Engineer: What surface does this minibinder cover on its target, a BolA family transcriptional regulator from Nitrospinota?

The target sequence is: MDTVEVIDKVLKEKISADYVEIIDDSHLHRGHKAAGGGGHYSIKVVSKQFENVDLINCMRMVYSALDDQINGQPKLIHALQIKAYTPSQWAEAH

The 92-residue starting binder is: SAAAARRMARQVRLVAQDMGEYAANKIQKMIASGTPVNDQLDYLDDLKVVILNFLDQNRDQMSPEDYARIRQMILDNADFLREMQEEAAANQ

Predicted complex (target, then binder):
């Protein structure tokens, strides 16, 4: 299972994400994949669990959900850019 | 409204601070585990970009003054993390 599929599965399981958009940004990074392991990812995540939750706790939910991928073995994520949306915020933006 | 903009700036500042604290813990763990210095520097550079991009995602929802203040805080925190890494590397 590649890293994009893992991230999608984890967010859907752990924070009930309705939709996850994942971009592998590693080619825009300085090419240090082999040195540290893991890639650079940009994520847009949509979940009802973000409703009435302030920004800091939304960000903490996402980092907590992906802790094994960021800090575990194997290390799958080197750097992670996140934007969290409620379904209504997503609909307004898209 | 001005109140909504101040609330957003506060939340963005708290997230940026939280990300910086997360990074401080991670860099200490990387040092303790013998992670190569180049990997430590790469992490610090990538984190700085991630936090600045997070600020920029929310720029239109805050005053220019709050944006500038938070941006400077992020740069100062990045400098602090770099200094912490340099001190630890000097002991290796």
């Amino acid at each position: 299972m590649d890293t994009v599929e893992v991230i999608d599965k984890v967010l859907k399981e752990k924070i009930s994400a309705d939709y996850v958009e994942i971009i592998d940004d590693s080619h825009l990074h300085r090419g240090h994949k082999a040195a540290g392991g893991g890639g650079h990812y940009s994520i847009k995540v949509v979940s009802k669990q973000f409703e009435n939750v302030d920004l800091i706790n939304c960000m903490r939910m996402v980092y907590s959900a992906l802790d094994d991928q960021i800090n575990g073995q194997p290390k799958l994520i080197h750097a992670l850019q996140i934007k969290a949306y409620t379904p209504s915020q997503w609909a307004e933006a898209h | 409204s001005a109140a909504a903009a101040r609330r957003m700036a506060r939340q963005v500042r708290l997230v940026a601070q939280d990300m910086g604290e997360y990074a401080a813990n991670k860099i200490q763990k990387m040092i303790a585990s013998g992670t190569p210095v180049n990997d430590q520097l790469d992490y610090l550079d990538d984190l700085k970009v991630v936090i600045l991009n997070f600020l920029d995602q929310n720029r239109d929802q805050m005053s220019p003054e709050d944006y500038a203040r938070i941006r400077q805080m992020i740069l100062d925190n990045a400098d602090f993390l770099r200094e912490m890494q340099e001190e630890a590397a000097a002991n290796q």

Analyst: Its first two helices cover a helical patch around the target's Leu55, Ile56 and Met59, a strand carrying Gln81 and Lys83, and nearby loops. All structures and binding changes here are computational predictions, not measurements.

Engineer: The binder's Val15, in helix 1, rests against the target's Leu55, Ile56 and Met59. Good or bad for predicted binding: valine 15 to isoleucine?

Analyst: Very bad. The design has no reliable bound arrangement. Isoleucine is only one carbon larger, so the fit may be tight.

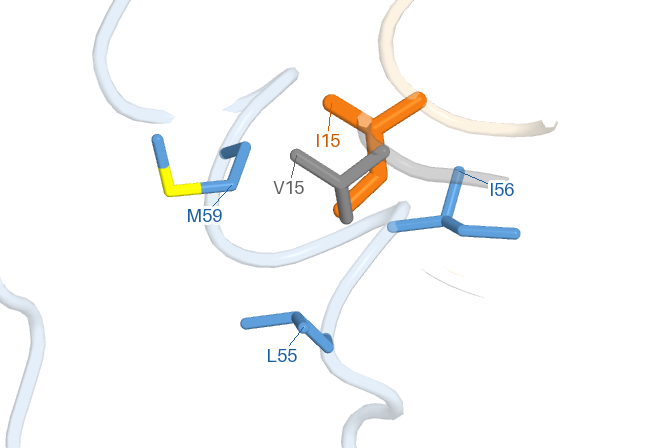
Valine 15 (gray) to isoleucine (orange), with the target's Leu55, Ile56 and Met59 in blue. Throughout, dashed lines are the polar contacts of just the one model drawn; the description keeps to bonds found in a majority of the models.

Engineer: In binder helix 2, Phe54 meets the target's Leu55 and Met59. What is the expected affinity change for phenylalanine 54 to histidine?

Analyst: A large decrease, with no convincing placement on the target. A smaller, polar ring probably suits these greasy neighbours poorly.

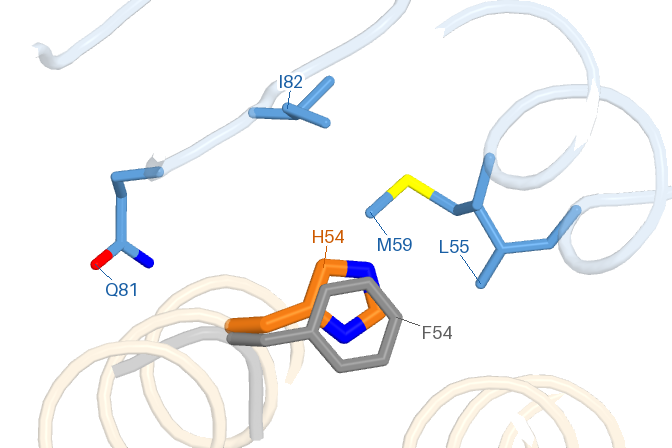
Phenylalanine 54 to histidine, laid onto the earlier pose near the target's Leu55 and Met59.

Engineer: Next door, the binder's Asn53 lies against the target's Gln81 and hydrogen-bonds to it. Is asparagine 53 to serine expected to increase affinity?

Analyst: No; a large decrease is expected, and the binder's position becomes uncertain. Serine may be too short to reach that partner.

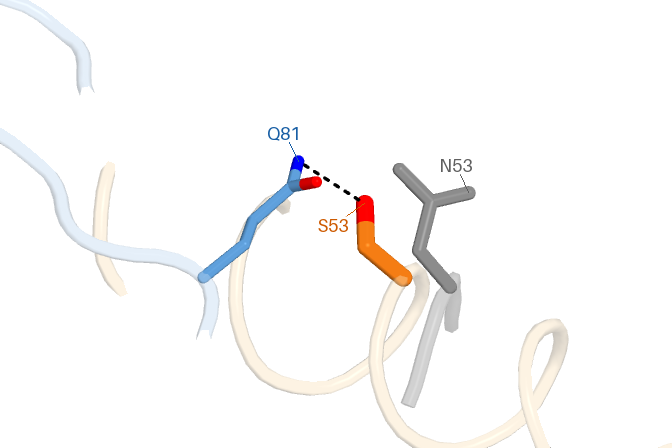
Asparagine 53 to serine, beside the target's Gln81.

Engineer: Further along helix 2, Gln57 leans on the target's Lys83. Is glutamine 57 to leucine good or bad for modelled binding?

Analyst: Very bad. No dependable complex emerges. Perhaps this spot beside the strand needs an amide's ability to hydrogen-bond.

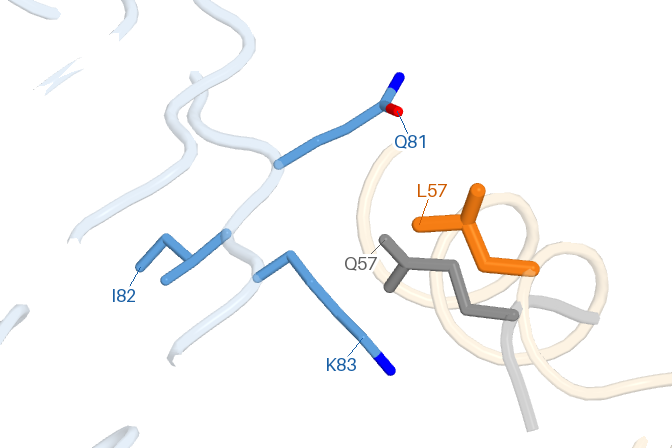
Glutamine 57 to leucine, with the target's Gln81, Ile82 and Lys83.

Engineer: Gln11, in binder helix 1, touches the target's Asp54 and Leu55 and hydrogen-bonds to the Leu55 backbone. What affinity change is expected for glutamine 11 to phenylalanine?

Analyst: A steep drop, leaving no trustworthy pose. A rigid, bulky ring may not fit where a flexible polar chain does.

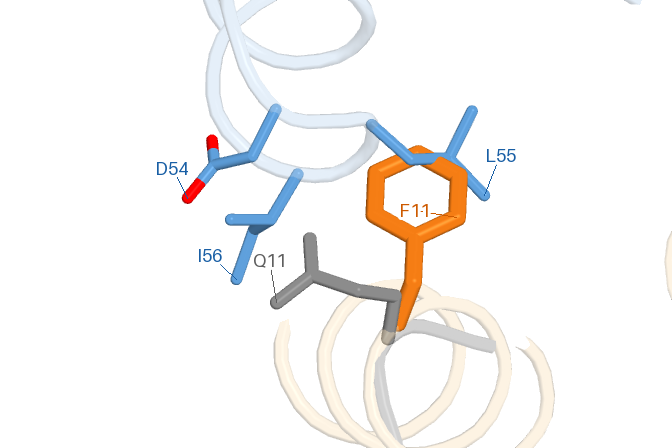
Glutamine 11 to phenylalanine, overlaid on the earlier pose by the target's Asp54, Leu55 and Ile56.

Engineer: Back at the binder's contact with the target's Lys83, is glutamine 57 to valine expected to raise affinity?

Analyst: No; a large loss is expected, again without a clear docking position. Like leucine, valine lacks a polar tip, which may be the shared problem.

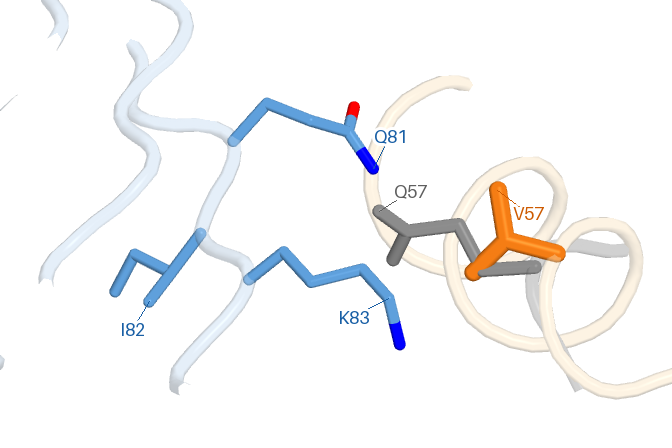
Glutamine 57 to valine, placed on the earlier pose near the target's Gln81, Ile82 and Lys83.

Engineer: The binder's Asp18 touches the target's Ile56 and forms a salt bridge with Arg60. In binder helix 2, Asp46 hydrogen-bonds to the target's His29. Good or bad for predicted binding: aspartate 18 to serine with aspartate 46 to leucine?

Analyst: Very bad. The complex is too uncertain to interpret, and either swap or both could be responsible. The starting design remains the running best.

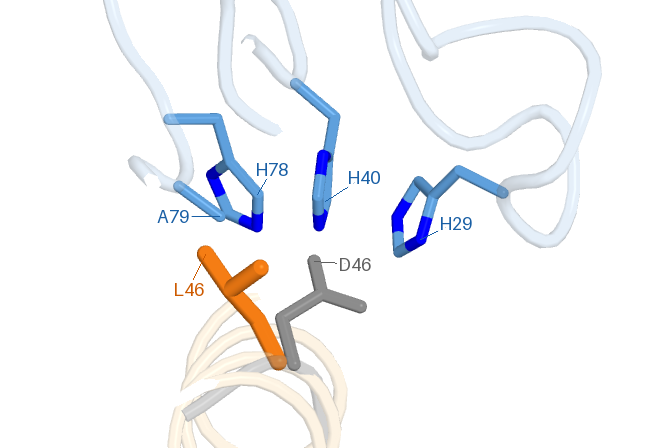
Aspartate 46 to leucine, laid onto the earlier pose among the target's His29, His40 and His78.

Engineer: Asn58, in binder helix 2, has no lasting contact with the target. What is the expected affinity change for asparagine 58 to tyrosine?

Analyst: A large increase, making this the running best. Tyr58 settles against the target's Leu55. Its longer aromatic side chain probably covers hydrophobic surface that asparagine cannot reach.

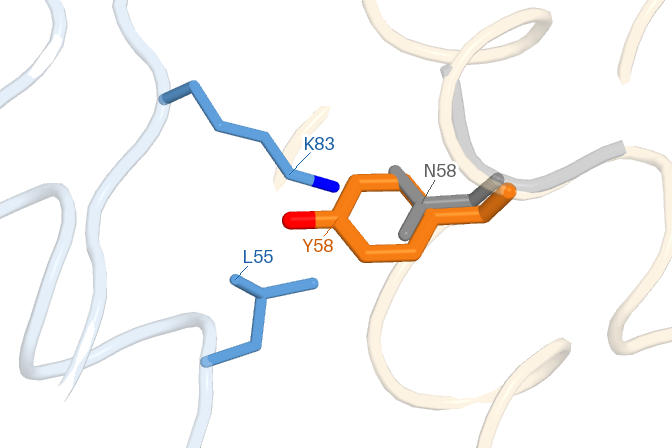
Asparagine 58 to tyrosine, with the target's Leu55 and Lys83.

Engineer: With Tyr58 kept, the binder's Gln57 still meets the target's Lys83. Is glutamine 57 to tryptophan expected to increase affinity?

Analyst: No; a decrease is expected. Trp57 spreads across the target's Gln81, Ile82 and Lys83, but wider coverage apparently cannot replace a slim polar side chain.

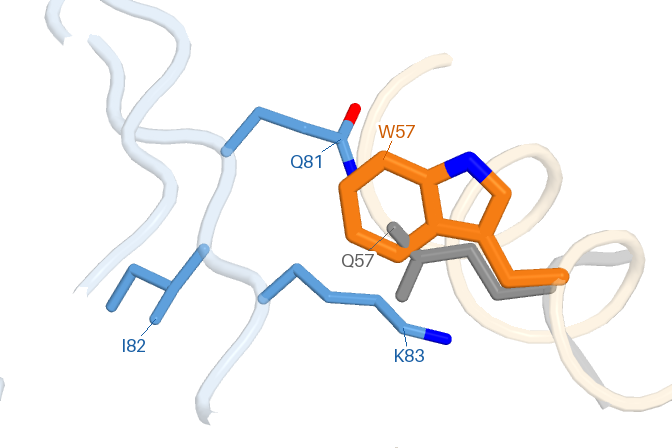
Glutamine 57 to tryptophan, beside the target's Gln81, Ile82 and Lys83.

Engineer: Where the binder's Phe54 covers the target's Leu55 and Met59, is phenylalanine 54 to isoleucine good or bad for computed binding?

Analyst: Very bad. Ile54 loses those partners and only grazes the target's Gln81. The binder's Asn53 gains packing on Gln81, but its Tyr22 and Lys26 lose the target's Ile70, and its Tyr43 loses the target's His78. Hydrophobicity alone seems insufficient; the phenyl ring may help seat the whole binder.

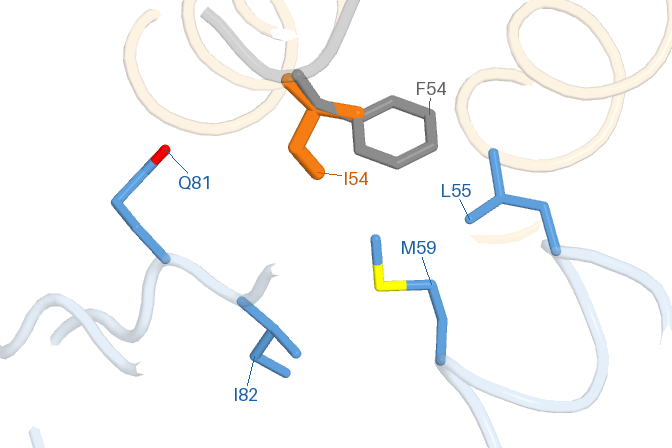
Phenylalanine 54 to isoleucine, with the target's Leu55, Met59 and Gln81.

Engineer: In binder helix 1, Asp18 still touches the target's Ile56 and pairs with Arg60. What affinity change is expected for aspartate 18 to tryptophan?

Analyst: An increase, and the swap joins Tyr58 in the running best. Trp18 lies against the target's Ile56, Arg60 and Tyr63. The salt bridge goes, as do the binder's Gln11 contacts with the target's Asp54 and Ile56 backbone. Burying surface under the broad ring probably outweighs those losses.

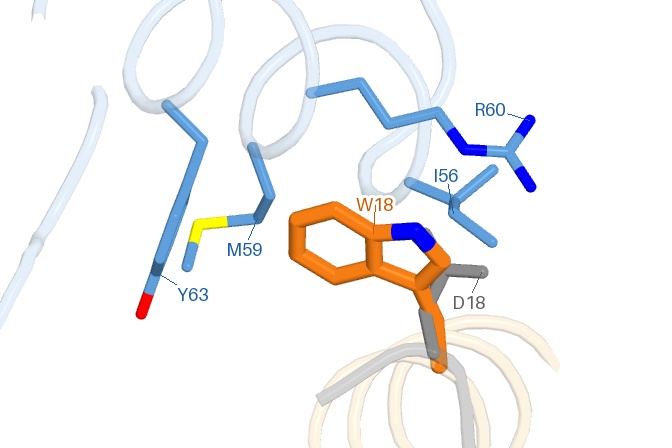
Aspartate 18 to tryptophan, among the target's Ile56, Arg60 and Tyr63.

Engineer: Val12, on the same binder helix, just brushes the target's Leu55. Is valine 12 to methionine expected to strengthen binding?

Analyst: No; weaker binding is expected. Met12 still only skims Leu55, while the binder's Gln11 regains the target's Asp54 and Ile56 backbone. These contacts don't explain the decline.

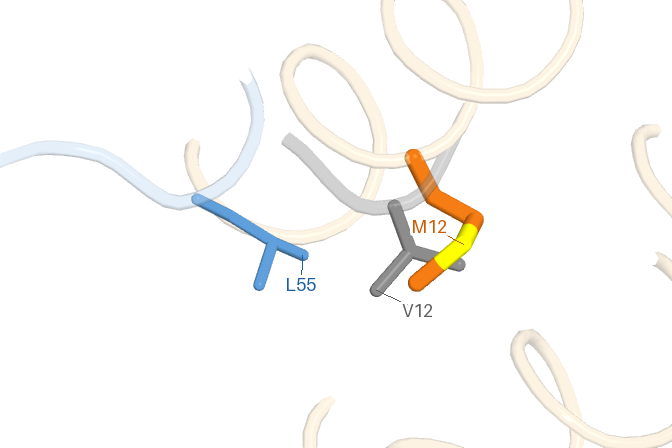
Valine 12 to methionine, near the target's Leu55.

Engineer: The binder's Val15 sits on the target's Leu55, Ile56 and Met59, and its Asp42, in helix 2, now touches the target's His32. Good or bad for predicted binding: valine 15 to isoleucine with aspartate 42 to asparagine?

Analyst: Very bad. Both positions keep their partners, but the binder's Gln11, Trp18 and Tyr58 lose packing on the target's Leu55, Ile56 and Lys83, respectively. Isoleucine may wedge the surfaces apart, though this design cannot separate the swaps.

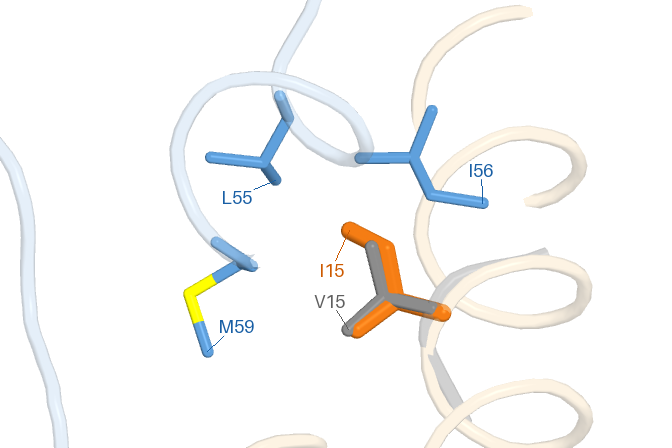
Valine 15 to isoleucine, with the target's Leu55, Ile56 and Met59.

Engineer: Asp39, in binder helix 2, touches Ala35 in a target loop. What is the expected affinity change for aspartate 39 to leucine?

Analyst: None to speak of, so aspartate stays. Leu39 also touches Ala35, suggesting that charge matters little here.

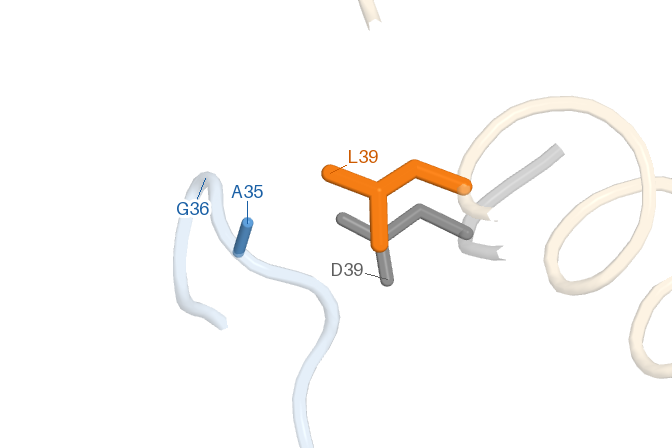
Aspartate 39 to leucine, beside the target's Ala35 and Gly36.

Engineer: The binder's Gln11 rests on the target's Leu55 and hydrogen-bonds to its backbone. Is glutamine 11 to arginine expected to increase affinity?

Analyst: No; no real change is expected, and glutamine stays. Arg11 keeps the packing without the hydrogen bond. Given the phenylalanine result, a flexible polar chain may matter more than that bond.

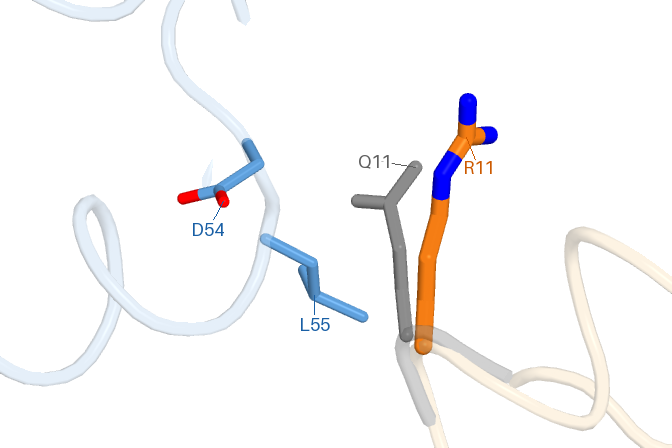
Glutamine 11 to arginine, by the target's Asp54 and Leu55.

Engineer: Neither Leu47 in binder helix 2 nor Gln85 in helix 3 touches the target consistently. Good or bad for modelled binding: leucine 47 to glutamine with glutamine 85 to isoleucine?

Analyst: Good, and both enter the running best. Gln47 hydrogen-bonds to the backbone of the target's His78, while Ile85 makes no lasting contact. That bond, impossible for leucine's side chain, is a plausible reason, but neither swap appears alone.

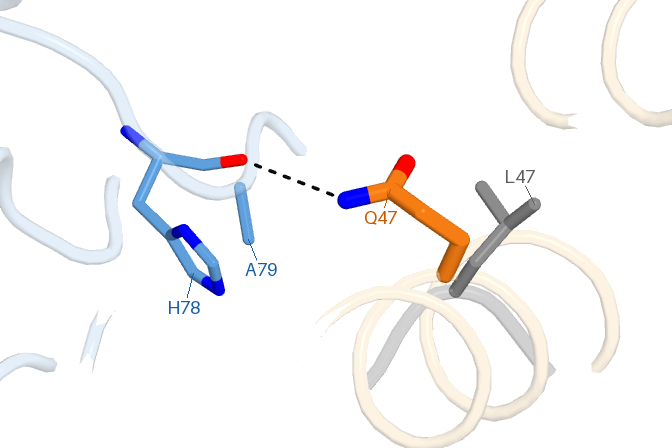
Leucine 47 to glutamine, with the target's His78 and Ala79.

Engineer: In this running best, Val15 still nestles against the target's Leu55, Ile56 and Met59. What affinity change is expected for valine 15 to isoleucine alone?

Analyst: A decrease. Ile15 holds the same partners, but the binder's Gln11 and Phe54 lose packing on the target's Leu55, and its Trp18 loses the target's Ile56. The extra bulk again seems to push neighbours away.

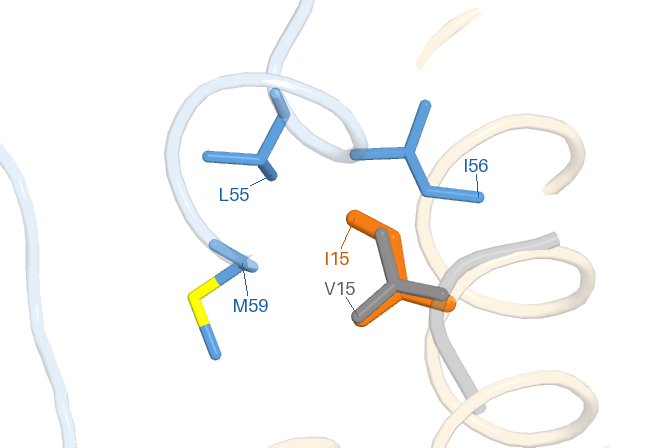
Valine 15 to isoleucine, against the target's Leu55, Ile56 and Met59.

Engineer: Which design is best overall?

Analyst: The one combining asparagine 58 to tyrosine, aspartate 18 to tryptophan, leucine 47 to glutamine and glutamine 85 to isoleucine. It is predicted to bind far better than the start, with a confidently modelled interface.

Its sequence is: SAAAARRMARQVRLVAQWMGEYAANKIQKMIASGTPVNDQLDYLDDQKVVILNFLDQYRDQMSPEDYARIRQMILDNADFLREMIEEAAANQ

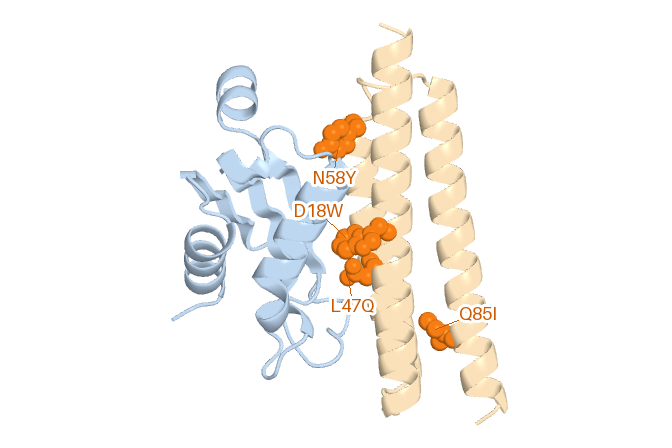
The final complex, with the target pale blue, the binder pale orange and side chains that differ from the start as orange spheres.

Engineer: What does this target want from a binder?

Analyst: The predictions favor close hydrophobic cover of the target's Leu55, Ile56 and Met59. On the binder, that means a small valine at 15 surrounded by aromatics: Phe54, Tyr58 and Trp18, which also reaches the target's Arg60 and Tyr63.

Around that patch, they favor polar side chains long enough to hydrogen-bond. In the final design, the binder's Asn53 bonds to the target's Gln81, its Gln57 to the target's Ile82 backbone, and its Gln47 to the target's His78 backbone, though Gln47's own contribution is unresolved. Binder position 11 accepts glutamine or arginine, and 39 accepts aspartate or leucine.

On the binder, the predictions argue against extra bulk at 15, methionine at 12, phenylalanine at 11, shortening Asn53, histidine or isoleucine at 54, and hydrophobic replacements for Gln57.